A site lined with leucine, methionine and phenylalanine, with charged residues among them, poses a chemical problem: a binder must cover greasy surface without stranding charges away from water. The target here is gluconate 2-dehydrogenase subunit 3 from Candidatus Venteria ishoeyi, possibly just one domain of it, and the binder is a helical miniprotein of 67 residues.

Target: MLKKSFNRRLFLQGSGGLAVAGLLPTVPLNAAPSHFSDVAGLSAGQWQTLAAVQEHLFPAQPDTPGADDLNALVYLQNVLSQPEQTPEDRNFIRDGVLQVADISRQQQQKAFTELNESQREQVLRHMEQDKTGAQWLRTVLNYLMEALLTDPVYGGNPRGIGWTWVGHEHGFPRPPTDKRYFLL

Starting binder: MSNEELLEKVEEIIIESDSPEEAIEKLEELIEEEDLSEDQKNFVKAMITILKAAKDWGFDKNFLKNQ

The two are predicted to dock like this:
């Protein structure tokens, strides 16, 4: 009987009788760019924008991974796809992405994803001037922190599927104090 | 230390700290004082980077409090 169900269930699902290592033809796990498809109430383009915001807020550094290395976008997609997430939670995330896109076009005449670092900074500093925009940035940062804290091994399970299956049963359904802090 | 122990310590630091600055200082002490693997150090450094971003984006002392 296996009590760490999310790791063992992920292993069994991912292997599906694949315990006979080296005999499996495998489709690469990244063959489909699923994190840029319509999911959880956002379009693929809106996810691309949000990924660029995450990258700006938490960029990769020579000895420190960035948001992409943490699978932070996929983590957020999984969170927002859970049944206990409200439409208001999904809409809040989407609406902030739309606002970032609008500010980007107004100030920089380009999509946020096409901006350089300095231009992205200017757009997000404008977003921050609005109380709702500042709250949105805090929420995005809180989800980044949550993604980091719920992955106990850096470069451990990059799929995140196990966390989706069990993530709200271990510590995930009871968010860290920083997540509750941001929601207030 | 184990990854589970590290996660618990990091969470405790976040909960106990009144500001991103205080949390950053405690996490830097954790790296310096504990015998962490390279992957574990990178995990804590990533948390520090997020907290620095929170500080840089004007989050006040309520950032870490339950308010």
């Amino acid at each position: 009987m296996l009590k760490k169900s999310f790791n063992r269930r992920l292993f069994l699902q991912g292997s599906g009788g694949l315990a006979v290592a080296g005999l499996l033809p495998t489709v690469p796990l990244n063959a489909a760019p699923s994190h840029f498809s319509d999911v959880a109430g956002l379009s693929a383009g809106q996810w691309q924008t949000l990924a660029a915001v995450q990258e700006h807020l938490f960029p990769a550094q020579p000895d420190t991974p960035g948001a992409d290395d943490l699978n932070a976008l996929v983590y957020l997609q999984n969170v927002l796809s859970q049944p206990e997430q409200t439409p208001e939670d999904r809409n809040f995330i989407r609406d902030g992405v739309l606002q970032v896109a609008d500010i980007s076009r107004q100030q920089q005449q380009k999509a946020f994803t096409e901006l350089n670092e300095s231009q992205r900074e200017q757009v997000l500093r404008h977003m921050e001037q609005d109380k709702t925009g500042a709250q949105w940035l805090r929420t995005v940062l809180n989800y980044l922190m949550e993604a980091l804290l719920t992955d106990p091994v850096y470069g451990g399970n990059p799929r995140g599927i196990g966390w989706t299956w069990v993530g709200h049963e271990h510590g995930f359904p009871r968010p860290p104090t920083d997540k509750r802090y941001f929601l207030l | 230390m184990s990854n589970e122990e590290l996660l618990e310590k990091v969470e405790e630091i976040i909960i106990e700290s009144d500001s991103p600055e205080e949390a950053i200082e405690k996490l830097e002490e954790l790296i310096e004082e504990e015998d962490l693997s390279e992957d574990q150090k990178n995990f804590v450094k990533a948390m520090i980077t997020i907290l620095k971003a929170a500080k840089d984006w004007g989050f006040d002392k309520n950032f870490l409090k339950n308010q």

All structures and outcomes here are computed predictions, untested by experiment. Replacements are always in the binder. Each variant is built on and compared with the reference, the best design so far.

## Variant 1

Problem: What does K65E, a charge reversal in helix 4, do?

Solution: It is predicted to bind better and becomes the reference. Neither lysine nor glutamate touches the target steadily, so contacts do not explain the gain. The binder shifts, and its Phe63 leaves the target's Met145.

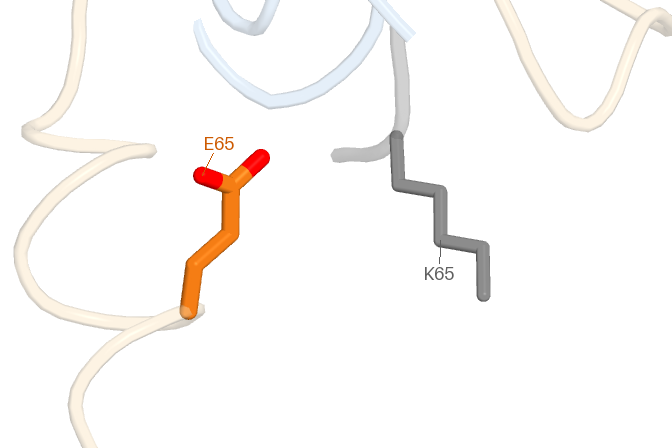
K65E, with the old side chain gray and the new one orange; target residues, blue in these close-ups, are too distant to appear. The close-ups each come from a single predicted structure, whose polar contacts are dashed; the discussion ignores those that don't recur across predictions.

## Variant 2

Problem: How does the larger aromatic side chain of L7Y fare in helix 1?

Solution: The variant is inferior by the score and is dropped. Leucine grazes the target's Leu149, whereas tyrosine, in a shifted pose, grazes its Tyr154. The extra bulk apparently buys no firm packing.

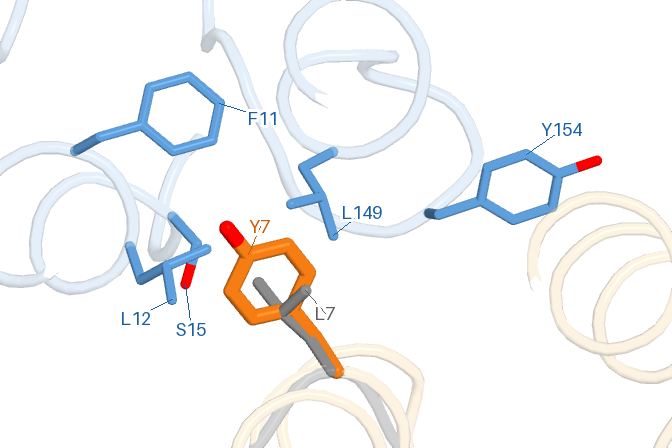
L7Y beside the target's Leu149 and Tyr154.

## Variant 3

Problem: What follows from W57Y/N62D, in helices 3 and 4?

Solution: Predicted binding improves, making this the reference. Like the tryptophan, the binder's Tyr57 packs against the target's Leu57, Leu124, Arg125 and Leu137. It also packs on Glu128 and hydrogen-bonds to Glu121. A ring with a hydroxyl plausibly suits this partly greasy, partly charged pocket, though the binder's Asp62, now brushing the target's Arg138, may contribute.

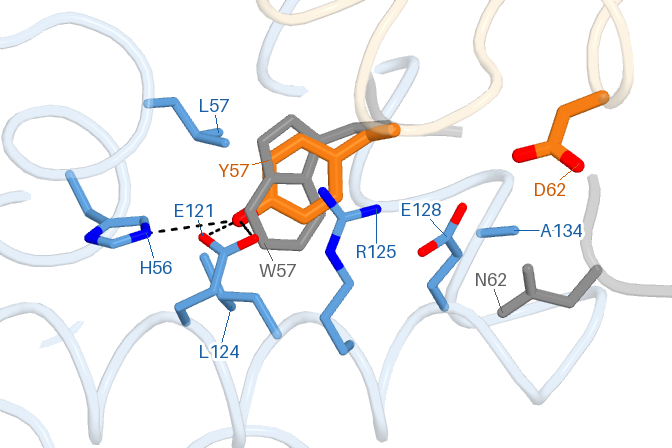
W57Y/N62D, with target residues including Leu57, Glu121 and Arg125.

## Variant 4

Problem: What happens with E11I/E16L/G58I/D60F, which adds hydrophobic side chains to helix 1 and the loop after helix 3?

Solution: The design is far inferior by the score and is discarded. It cannot be placed reliably on the target. The original residues make light contact at most, so lost contacts explain little; removing three charges and a flexible glycine might unsettle the binder itself.

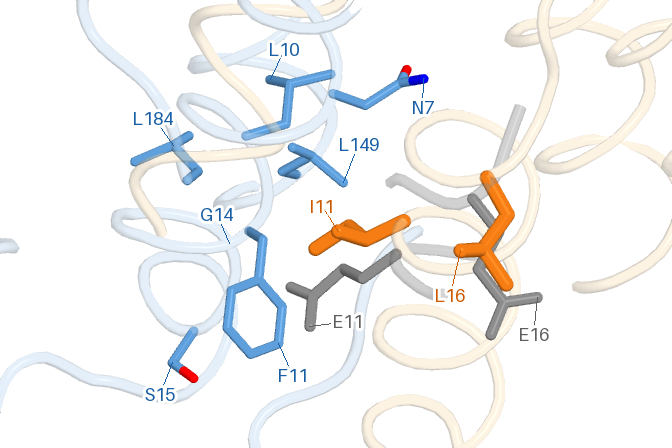
E11I/E16L laid onto the earlier pose, near the target's Phe11, Gly14 and Ser15.

## Variant 5

Problem: Does S17K, a positive charge in the loop after helix 1, matter?

Solution: It is predicted to bind worse, so the reference stays. Neither residue holds a target contact. As the pose shifts, the binder's Leu51 gains the target's Met145 and its Lys45 loses the target's Thr64, a trade that does not clearly explain the decline.

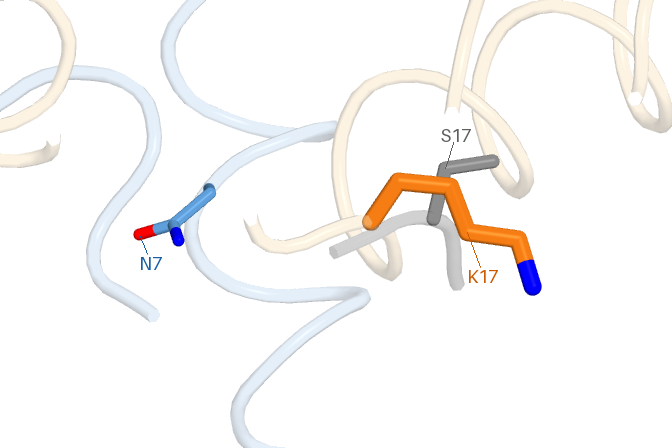
S17K near the target's Asn7.

## Variant 6

Problem: What comes of E4A/E11Q/Y57S/L64A, spread across helices 1, 3 and 4?

Solution: Predicted binding is much worse, and the variant is rejected. No trustworthy pose emerges. Serine is too small to fill the tyrosine's pocket between the target's Leu57, Leu124 and Leu137. That is the likeliest cause, since the other replaced residues hardly meet the target, but it is not tested alone.

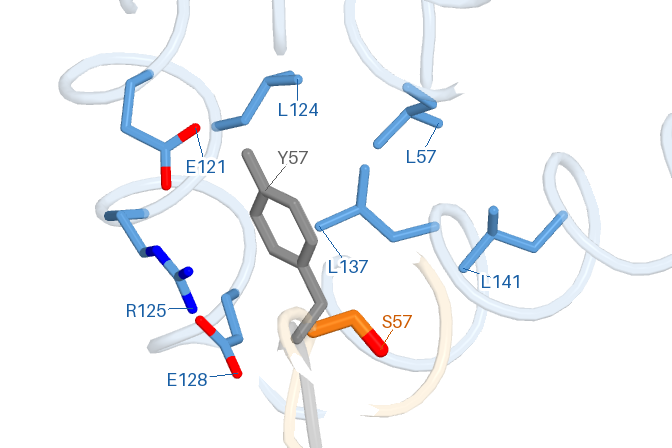
Y57S laid onto the earlier pose, among the target's Leu57, Glu121, Leu124 and Leu137.

## Variant 7

Problem: How does M47W/L64W, placing tryptophans in helices 3 and 4, compare?

Solution: By the score it is far inferior, and it is set aside. The binder's Trp47 keeps methionine's partners, the target's Met145, Leu148 and Leu149, and its Trp64 reaches Met145 too. However, the binder's Phe43 loses the target's Leu148, and its Ala46 loses the target's Phe58. The bulky rings may pry helix 3 out of its seat.

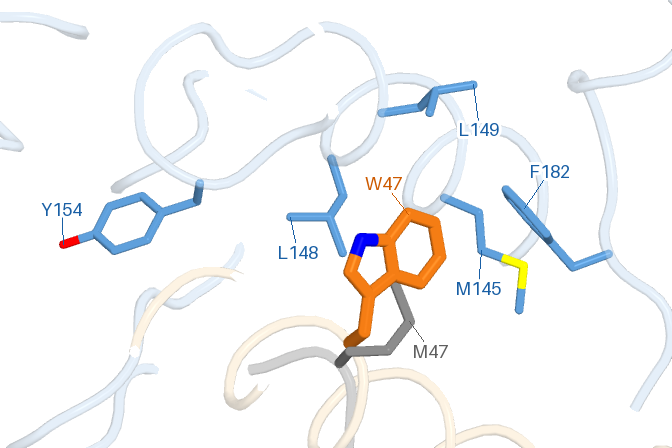
M47W against the target's Met145, Leu148 and Leu149.

## Variant 8

Problem: What is the effect of N3D/D56S/E65I/Q67N, at both ends of the chain and in helix 3?

Solution: This variant is superior by the score and takes over as the reference. The binder's Asp56 forms a salt bridge with the target's Arg125 but lies near the like-charged Glu121. Serine hydrogen-bonds to Arg125 and keeps the backbone bond, presumably without that repulsion. The binder's Asp3 newly packs on the target's Trp165 and Val166, while its Ile65 and Asn67 make little or no contact. The credit cannot be divided.

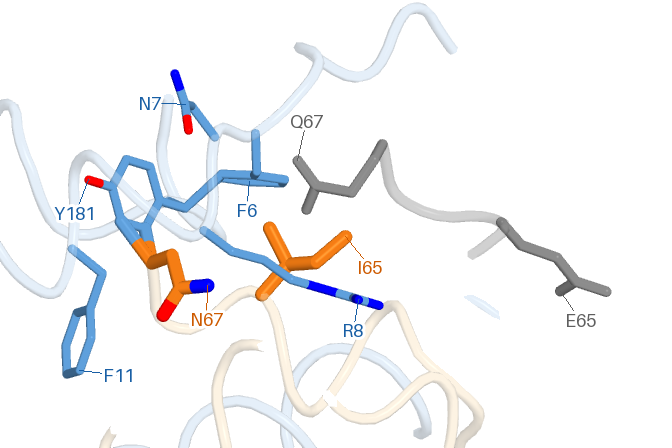
Q67N/E65I near the target's Phe6 and Arg8.

## Variant 9

Problem: Where does D3S/F43Y/M47S/S56L, mostly in helix 3, lead?

Solution: It is predicted to bind far worse and is abandoned. The complex has no dependable pose. In the reference, the binder's Phe43 and Met47 both cover the target's Leu148 and Leu149, and more polar replacements probably suit that patch poorly. Leucine also lacks the hydroxyl that the binder's Ser56 offers the target's Arg125.

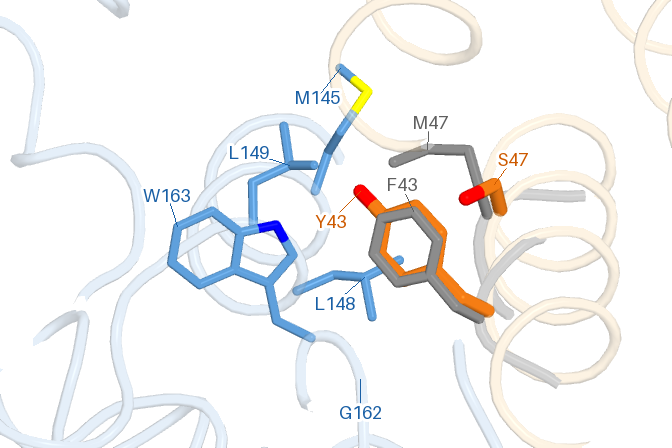
F43Y/M47S laid onto the earlier pose, by the target's Met145, Leu148 and Leu149.

## Variant 10

Problem: What does E16Q/F43D, removing a charge from helix 1 and adding one to helix 3, produce?

Solution: The result is far inferior by the score and is not kept. The binder's Asp43 gives up phenylalanine's packing on the target's Leu148 and Leu149, moving to Val153 and Tyr154, with a backbone hydrogen bond to the latter. Binder residues Ile14, Lys45 and Ala53 lose contacts, while Leu7 and Leu51 gain some. Position 16 stays clear of the target, so a charge replacing the greasy ring is the likelier cause.

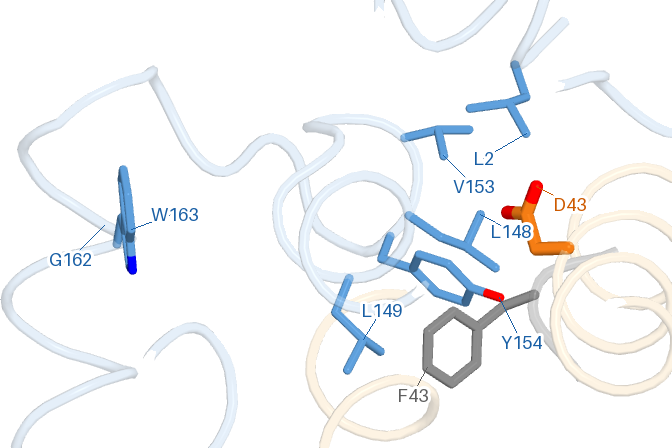
F43D near the target's Leu148, Leu149, Val153 and Tyr154.

## Variant 11

Problem: How does E11I/I15E/E38D/F59M, in helices 1 and 3 and the loop after helix 3, turn out?

Solution: Better binding is predicted, and it becomes the reference. The binder's flexible Met59 retains phenylalanine's packing on the target's Leu137, Arg138 and Leu141, though not Ala134. Helix 1 lets go of the target's Arg8, Leu12 and Ser15, and position 38 remains out of contact. These contacts offer no clear reason for the gain. E11I, also present in variant 4, is evidently tolerable here.

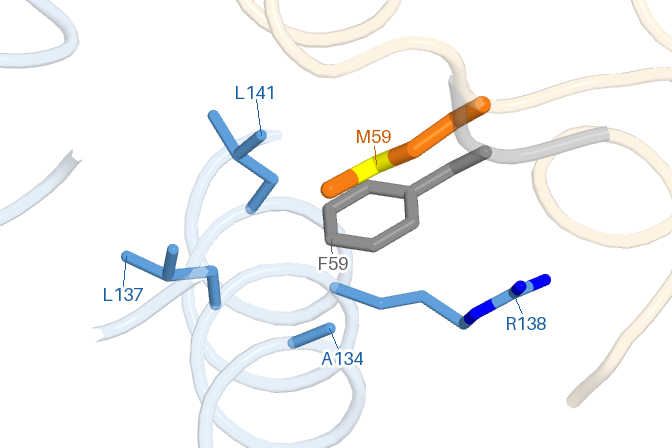
F59M beside the target's Ala134, Leu137, Arg138 and Leu141.

## Variant 12

Problem: Does I14L, a change of branching in helix 1, make a difference?

Solution: The score is essentially unchanged, and the reference stands. Isoleucine packs on the target's Met145, while leucine only skims it, suggesting that this contact has some leeway.

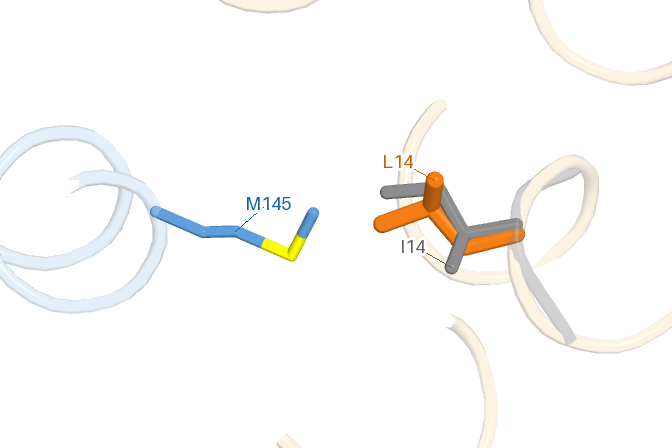
I14L next to the target's Met145.

## Variant 13

Problem: What results from V10T/I65G, in helices 1 and 4?

Solution: The pair is inferior by the score and is dropped. Neither position steadily touches the target before or after, and the binder's Ile11 and Leu51 even gain packing. Contacts leave the loss unexplained, though threonine and glycine could weaken the helices.

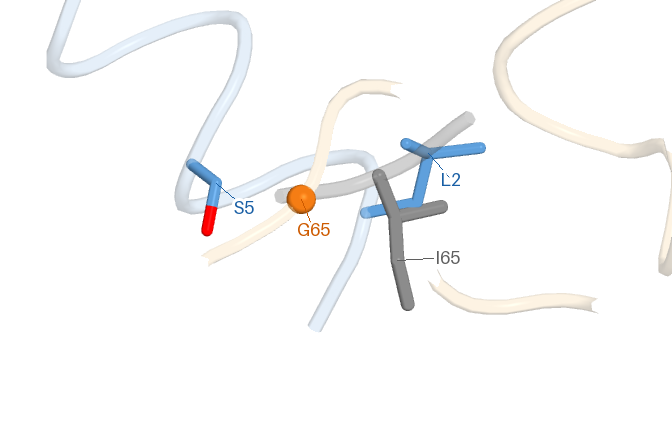
I65G near the target's Leu2 and Ser5.

## Variant 14

Problem: How does A46V/F63H/I65D/N66W, in helix 3 and the chain's final stretch, perform?

Solution: Predicted binding is far worse, leaving the reference in place. The binder's His63 trades phenylalanine's packing on the target's Leu141, Asn142 and Met145 for Arg138. Its Trp66 takes up Asn142 and Met145, and its Asp65 grazes Asn142. Valine keeps alanine's partners, including the target's Phe58 and Pro65, but may crowd them: the binder's nearby Asn42 and Lys45 lose their hold on that loop.

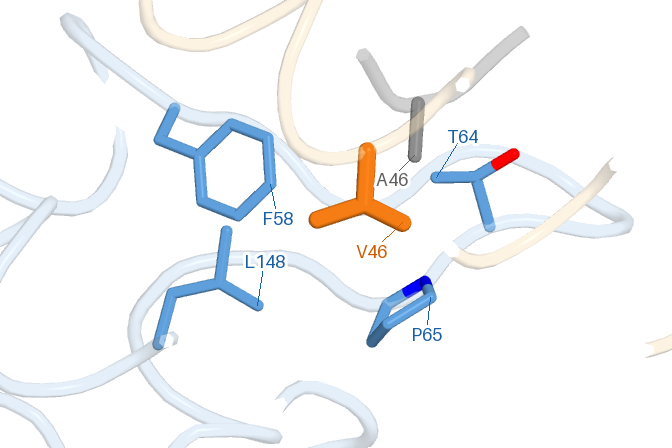
A46V against the target's Phe58, Thr64, Pro65 and Leu148.

## Variant 15

Problem: What about L7Q/N42Y/A46G/F63Y, in helices 1, 3 and 4?

Solution: It is predicted to bind worse and is not carried forward. The binder's Gln7 gains a hydrogen bond to the target's Leu149 backbone, while its Tyr42 exchanges one to the target's Asp63 backbone for packing. Lacking alanine's methyl, the binder's Gly46 only brushes the target's Phe58, Pro65 and Leu148, and its Tyr63 loses steady contact altogether. The lost hydrophobic packing may outweigh the gains.

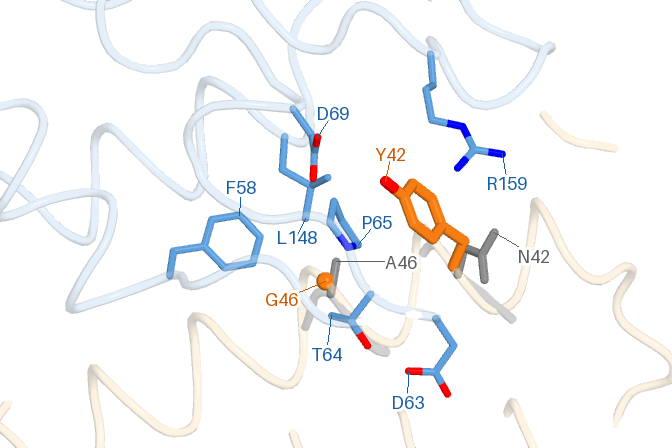
N42Y/A46G by the target's Phe58, Asp63, Thr64 and Pro65.

## Variant 16

Problem: What does I11D/E15S/F43V/F63W, across the same three helices, bring?

Solution: It proves far inferior by the score and is rejected. The binder's smaller Val43 leaves the target's Leu148 and Leu149 for Tyr154, and its larger Trp63 keeps only the target's Met145. Positions 11 and 15 make faint contact at most. Both phenylalanine sites seem to need shape as well as hydrophobicity, although neither is changed alone.

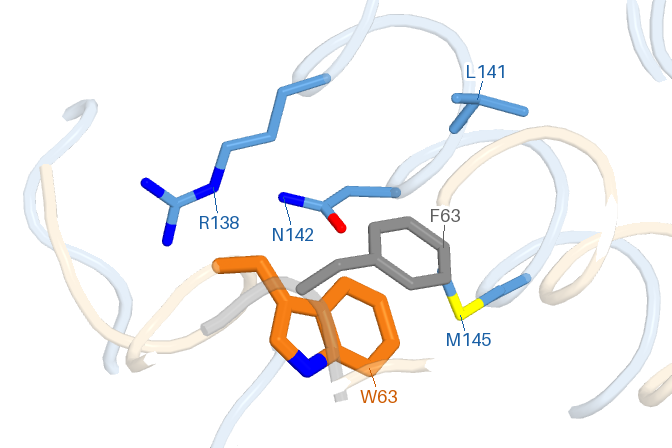
F63W near the target's Leu141, Asn142 and Met145.

## Variant 17

Problem: What is the effect of S37D, in the loop before helix 3?

Solution: Predicted binding stays about level, so the reference is retained. Serine has no steady partner, whereas the new aspartate and the binder's Asp3 both form salt bridges with the target's Arg159. Such pairs may barely repay the cost of shedding water.

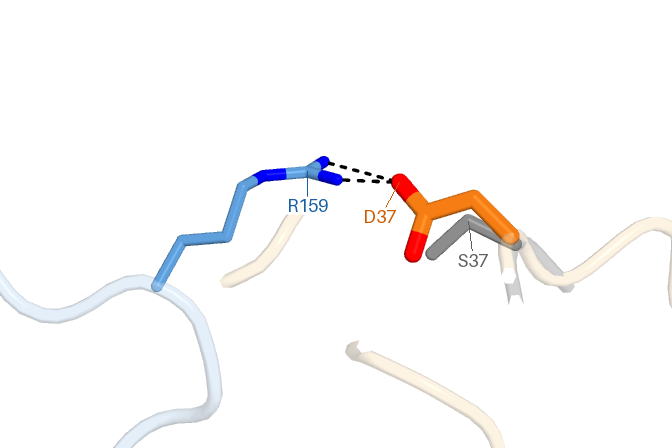
S37D with the target's Arg159.

## What the target wants

The best design is variant 11, far superior to the start by the score and with a confidently predicted interface. It carries N3D/E11I/I15E/E38D/D56S/W57Y/F59M/N62D/K65I/Q67N.

Final binder: MSDEELLEKVIEIIEESDSPEEAIEKLEELIEEEDLSDDQKNFVKAMITILKAAKSYGMDKDFLINN

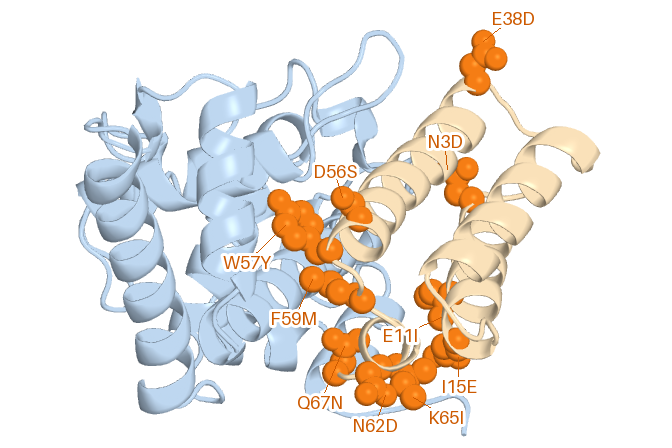
The final complex, target pale blue and binder pale orange, with side chains that differ from the start as orange spheres.

The predictions favor a hydrophobic face on helix 3, with the binder's Phe43, Ala46, Met47, Thr49 and Ile50 covering the target's Phe58, Met145, Leu148 and Leu149. Its Asn42 hydrogen-bonds to the target's Asp63 backbone. Beside the target's Glu121 and Arg125, they favor a small, neutral hydrogen-bonding residue at binder position 56 and a hydroxyl-bearing ring at 57. The binder's Met59 and Phe63 extend the hydrophobic cover across the target's Leu137, Leu141 and Met145.

The predictions argue against polar or smaller residues at binder position 43, bulkier or smaller ones at 46 and 47, shrinking Tyr57, and replacing Phe63. These lessons all come from combined replacements and remain inferences. Extra salt bridges to the target's Arg159 bring no predicted benefit, and positions without steady target contact can still sway the outcome.